User: Which surface of the DUF768 domain-containing protein does this minibinder cover?
Target: MHDLYGWLNEQNGGIRTYAEFHRKAQQLAREDAENAAILALLGRVAARFVARYEGEPLPVDNASDAVVEFRDLLNKATEITSASDTDKLAFANMVATFDLPGVKTN
Starting binder: PRFDVRVEQDGNKPSAFIWIYDDDGEQIGAASLQTIDGDADRVSPVYFNSDALTEEQEEEAKQAMIEAIKEYIANN

Advisor: It covers two stretches of the target, N12 to R16 and G55 to D61, each running from a loop into a helix. The binder's second and third strands lie against the region around target P57, while a binder loop reaches target N12, G14, I15 and R16. Every structure and binding outcome here is computed, and none is measured. Each variant is compared with the parent sequence, meaning the best design so far.

User: Is Q27Y+A31W predicted to be the better binder?

Advisor: No, it is predicted worse. In the parent, loop residue Q27 hydrogen-bonds to the backbone of target G55, and A31 on the third strand just grazes target P57. The variant has no reliable pose, so it is unclear which larger side chain is responsible.

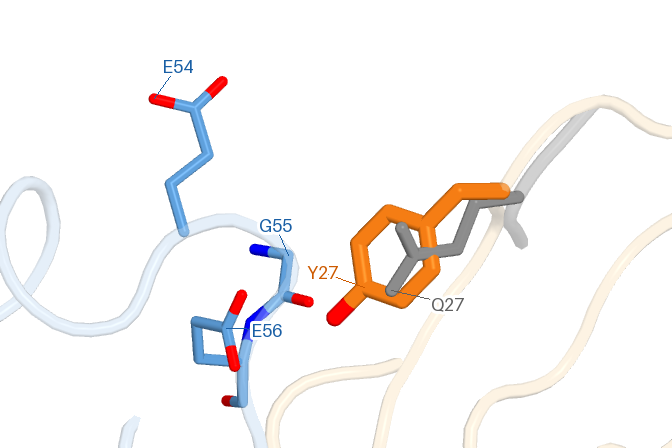
Q27Y is overlaid on the parent's pose near target E54, G55 and E56, with the old side chain gray, the new one orange and target residues blue. Throughout, dashed lines are the polar contacts of just the one model drawn; the discussion ignores those that don't recur across predictions.

User: True or false: I18V+S32Y is predicted to bind less tightly than the parent sequence.

Advisor: True, predicted binding weakens. I18 on the second strand only brushes target P57, whereas S32 on the third hydrogen-bonds to the backbone of target L58. Tyrosine may be too large to replace that serine, but the variant cannot be placed confidently, and I18V could contribute.

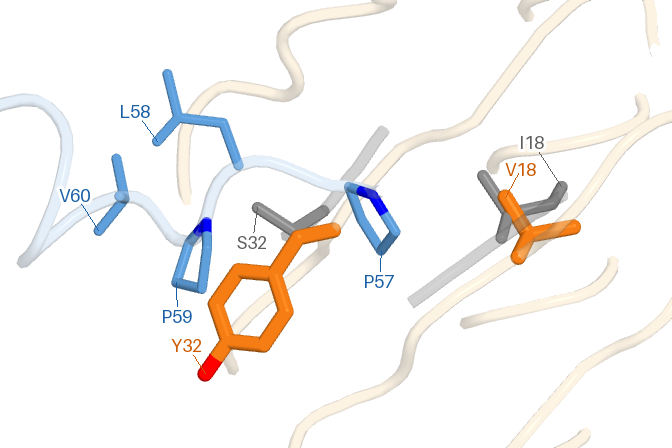
I18V+S32Y is shown with target P57, L58, P59 and V60.

User: Y47L+S50E: keep or toss, binding-wise?

Advisor: Keep; predicted binding improves greatly, and this becomes the parent sequence. In the binder's loop, L47 packs against target N12, G14 and V60, as tyrosine does. Position 50 trades its backbone hydrogen bond to target R16 for contact with target A19, and binder S44 leaves target V60. Leucine may fit this patch better, though the pair alone cannot show that.

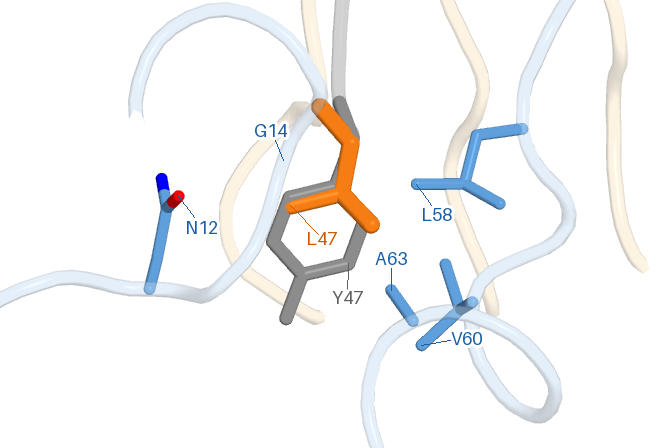
Y47L is shown with target N12, G14, L58, V60 and A63.

User: Should I worry about what F48W+I73E does to binding?

Advisor: Yes, binding is predicted to worsen. Loop position 48 still rests against target R16 and gains a backbone-to-backbone hydrogen bond with it. Position 73, in the binder's helix, has no lasting target contact either way. The contacts do not explain the decline, though replacing a hydrophobic residue with a charge might unsettle the fold.

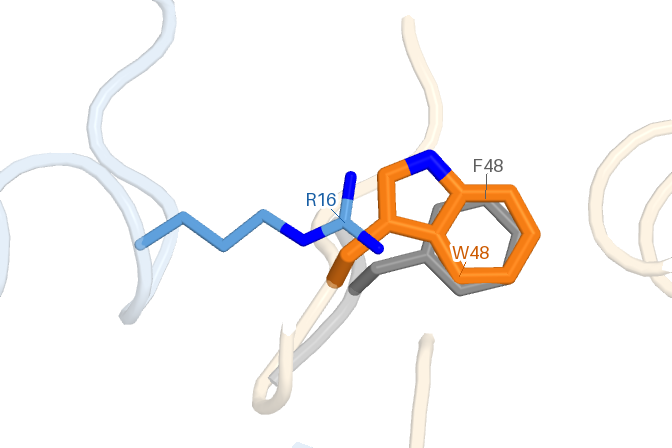
F48W is shown with target R16.

User: Does G29E+F48W leave binding unchanged?

Advisor: No, predicted binding goes up, and both substitutions join the parent sequence. E29 on the third strand forms a salt bridge with target R16, where glycine makes no steady contact. W48 again adds its backbone bond to that arginine, while binder N49 loses a bond to the backbone of target Y53. Fuller engagement of the arginine plausibly helps, but neither substitution earns the credit alone.

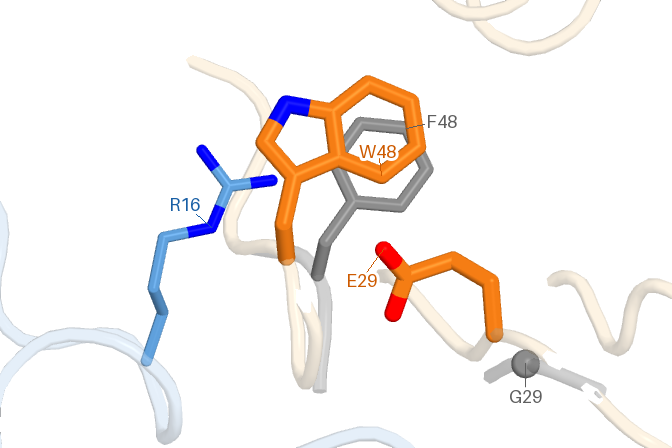
G29E+F48W is shown with target R16.

User: Is A30Y+N49I predicted to be the better binder?

Advisor: No, it is predicted far worse, with no dependable pose. In the parent, A30 on the third strand sits against target P57. Loop residue N49 touches target I15 and hydrogen-bonds to the backbones of target R16 and E56. Tyrosine may crowd the proline, and isoleucine's side chain cannot hydrogen-bond.

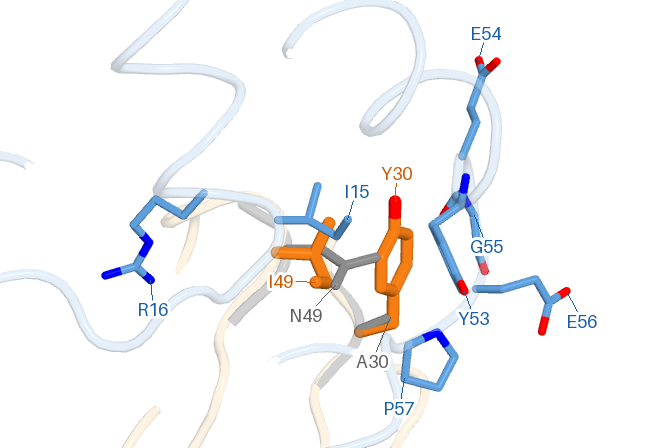
A30Y+N49I is overlaid on the parent's pose near target I15, R16, E56 and P57.

User: True or false: A31W+N49G is expected to bind less tightly than the parent sequence.

Advisor: True, and the predicted loss is large. Glycine removes the N49 side chain from beside target I15 and makes the loop more flexible, while tryptophan adds bulk near target P57. Either could hurt, and the bound arrangement is too uncertain to say which.

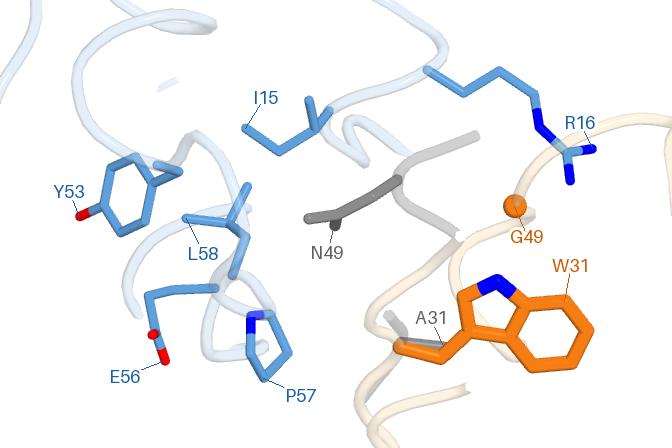
A31W+N49G is overlaid on the parent's pose near target I15, R16, E56 and P57.

User: Q27Y+L33D: keep or toss?

Advisor: Toss; predicted binding worsens sharply, and no convincing pose emerges. Tyrosine again replaces the glutamine bonded to target G55. L33 on the third strand hardly reaches target V60, so any harm from aspartate may come through the binder's fold, since it is charged and a poor strand former.

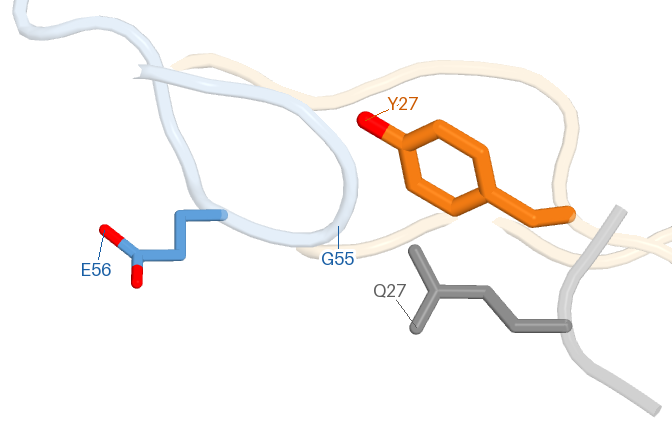
Q27Y is shown with target G55 and E56.

User: Should I worry about what L47I+W48K does to binding?

Advisor: Yes, binding is predicted to worsen greatly. I47 keeps target V60 but exchanges target N12 and G14 for L58 and A63. K48 only skims target G14 and I15, losing tryptophan's hold on target R16. Binder E29, E50 and E58 also lose their bonds to that arginine. A positive lysine near it, a differently branched residue at 47, or both may displace the loop.

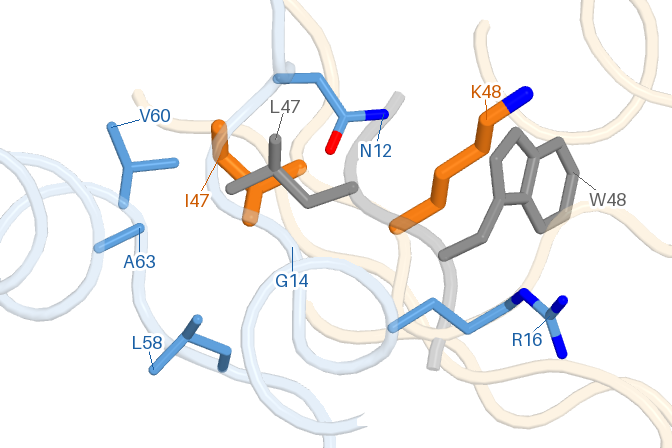
L47I+W48K is shown with target N12, G14, R16, L58, V60 and A63.

User: Does W48Y+E50W leave binding unchanged?

Advisor: No, predicted binding goes down. Y48 still lies against target R16 but lacks the backbone-to-backbone bond. W50 keeps its own backbone bond to that arginine and adds contact with target G55, while binder N49 regains its bond to target Y53. The lost bond or the lost negative charge may outweigh those additions.

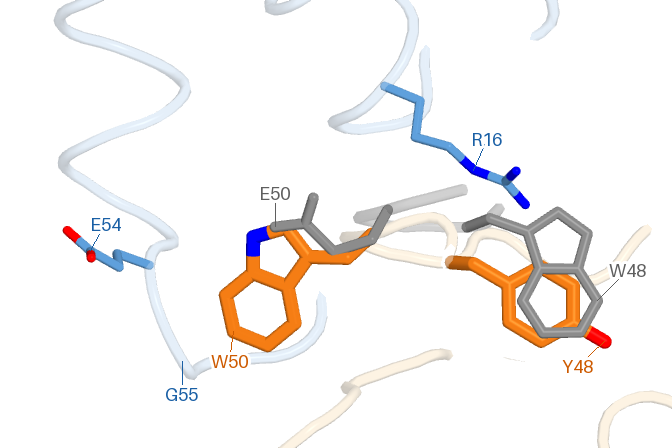
W48Y+E50W is shown with target R16, E54 and G55.

User: Is S32F+W48Y predicted to be the better binder?

Advisor: No, it is predicted far worse and cannot be placed reliably. Phenylalanine is bulky and lacks the hydroxyl that S32 offers the backbone of target L58. That is a plausible cause, although W48Y may also loosen the contact with target R16.

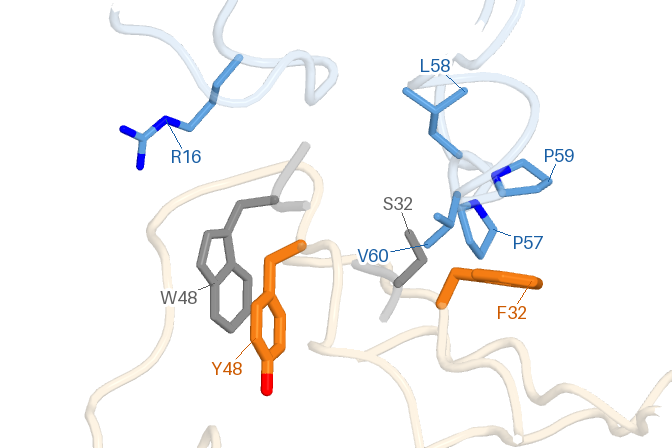
S32F+W48Y is shown with target R16 and P57 through V60.

User: True or false: P14Y is predicted to bind less tightly than the parent sequence.

Advisor: False; it is predicted to bind more tightly and is carried forward. Neither residue at this second-strand position touches the target steadily, so contacts do not explain the gain. Tyrosine may support the strand better than proline, which restricts the backbone and lacks an amide hydrogen.

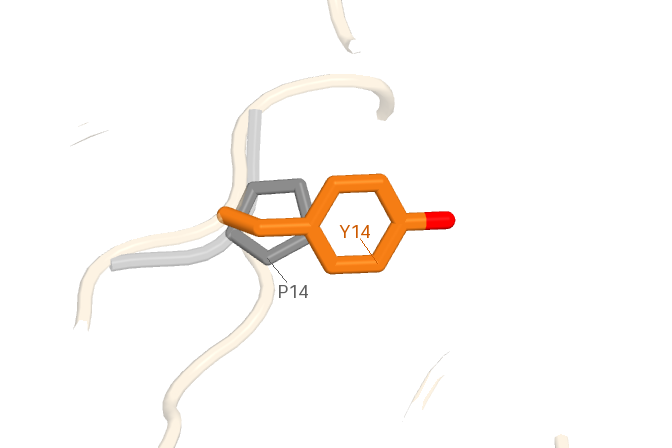
P14Y is shown with no target residue near enough to draw.

User: I18M+Q27R: keep or toss?

Advisor: Either, as predicted binding is about the same; the parent sequence stays. M18 only brushes target P57. R27 exchanges glutamine's hydrogen bond to the backbone of target G55 for a salt bridge with target E56, so one polar interaction may compensate for the other.

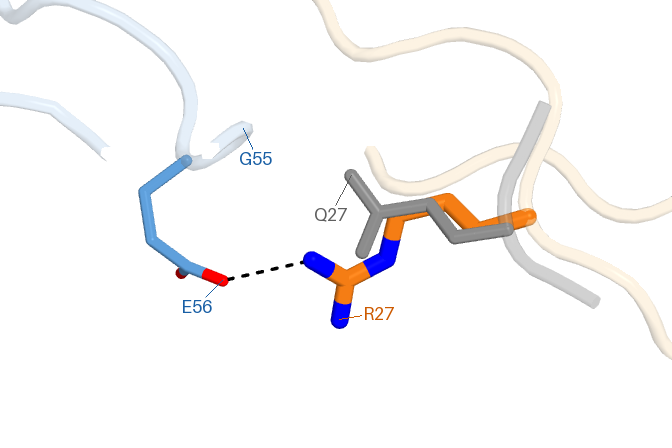
Q27R is shown with target G55 and E56.

User: Should I worry about what E50S+I73L does to binding?

Advisor: No, it seems to leave predicted binding alone, and the parent sequence stays. S50 keeps the bond to target R16, which uses the binder's backbone and so need not depend on glutamate. L73 remains hydrophobic and off the interface. Binder D51 loses its packing and salt bridge with target R16 at no evident net cost.

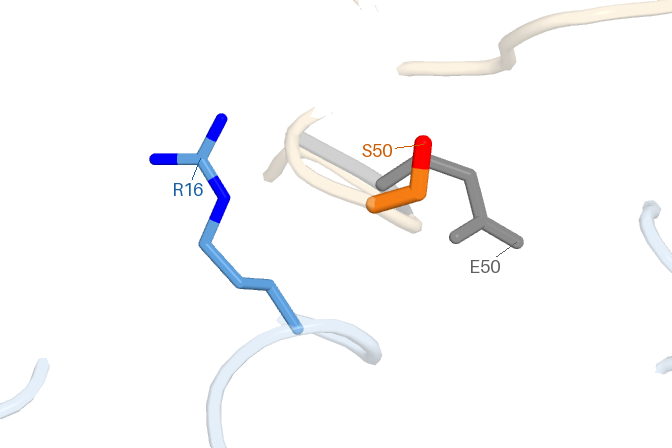
E50S is shown with target R16.

User: Does L47Y leave binding unchanged?

Advisor: No, predicted binding goes down. Tyrosine keeps leucine's contacts and adds target G13 and A63. However, binder W19 loses its packing and hydrogen bond with target E56, and binder Q34 loses its bond to target D61. This single reversal supports leucine's part in the earlier gain, and suggests the larger ring shifts the binder's strands.

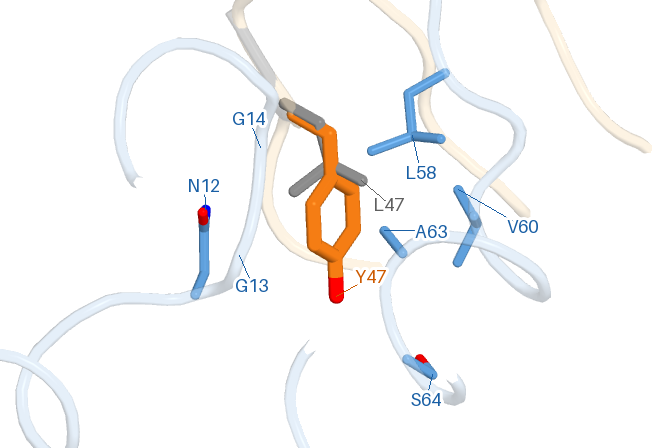
L47Y is shown with target N12, G13, G14, V60 and A63.

User: Is R6D+S32Q predicted to be the better binder?

Advisor: No, it is predicted far worse, with no trustworthy pose. Glutamine is polar but may be too long to reproduce serine's bond to target L58. R6 on the first strand has no steady target contact, though reversing its charge could affect the fold.

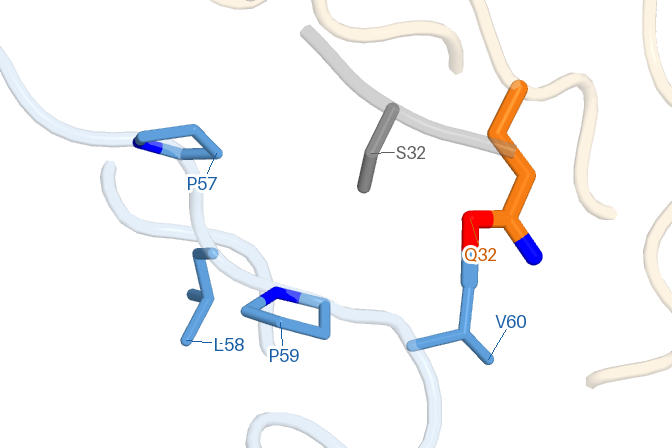
S32Q is shown with target P57, L58, P59 and V60.

User: True or false: P45S+D51Q is expected to bind less tightly than the parent sequence.

Advisor: False; predicted binding is roughly equal, and neither loop substitution is kept. S45 hydrogen-bonds to target N12 in place of proline's packing. Q51 stays against target R16 but gives up the salt bridge. The changes may offset each other, or both may matter little.

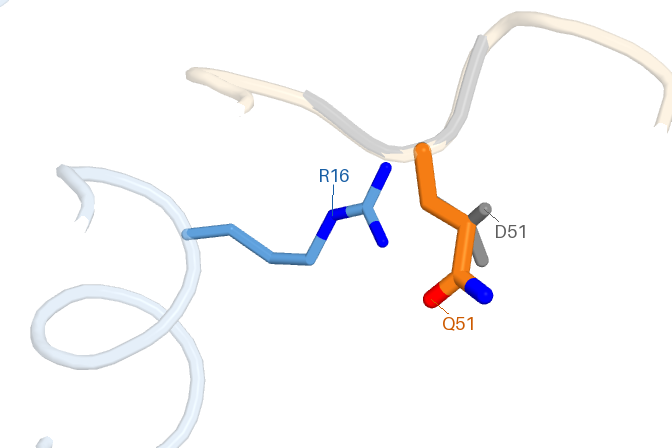
D51Q is shown with target R16.

User: Which design comes out best overall?

Advisor: P14Y+G29E+Y47L+F48W+S50E, which has a confidently modelled interface and is predicted to bind far better than the start.
Its sequence: PRFDVRVEQDGNKYSAFIWIYDDDGEQIEAASLQTIDGDADRVSPVLWNEDALTEEQEEEAKQAMIEAIKEYIANN

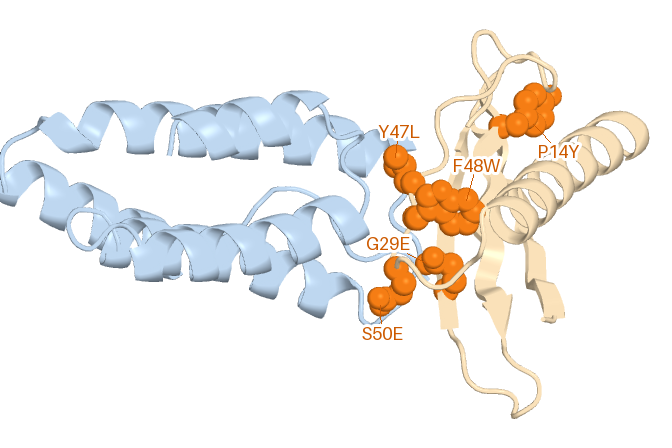
The whole complex shows the target in pale blue and the binder in pale orange, with side chains that differ from the start as orange spheres.

User: What does this target want from a binder?

Advisor: The predictions favor strands that cover target P57 with aromatic F17 and W19 and a small A30. Polar side chains flank that patch: a short S32 bonds to the backbone of target L58, Q27 reaches target G55, and Q34 and K13 meet target D61. Away from the interface, they prefer tyrosine to proline at binder position 14.

In the binder's loop, they favor leucine over tyrosine at 47, against target N12, G14 and V60. W48 and N49 pair with the backbone of target R16, and acidic D51 and E58 meet its charge, though the D51 bridge appears dispensable. Binder E29 bridges to that arginine when introduced, but this is not among the final design's contacts.

Variants with larger residues at binder positions 30 to 32, tyrosine at 27, lysine or tyrosine at 48, a replaced N49, or an acid at 33 or 73 all have weaker predicted binding. Those are the changes to avoid, with the caution that each is seen only alongside another substitution.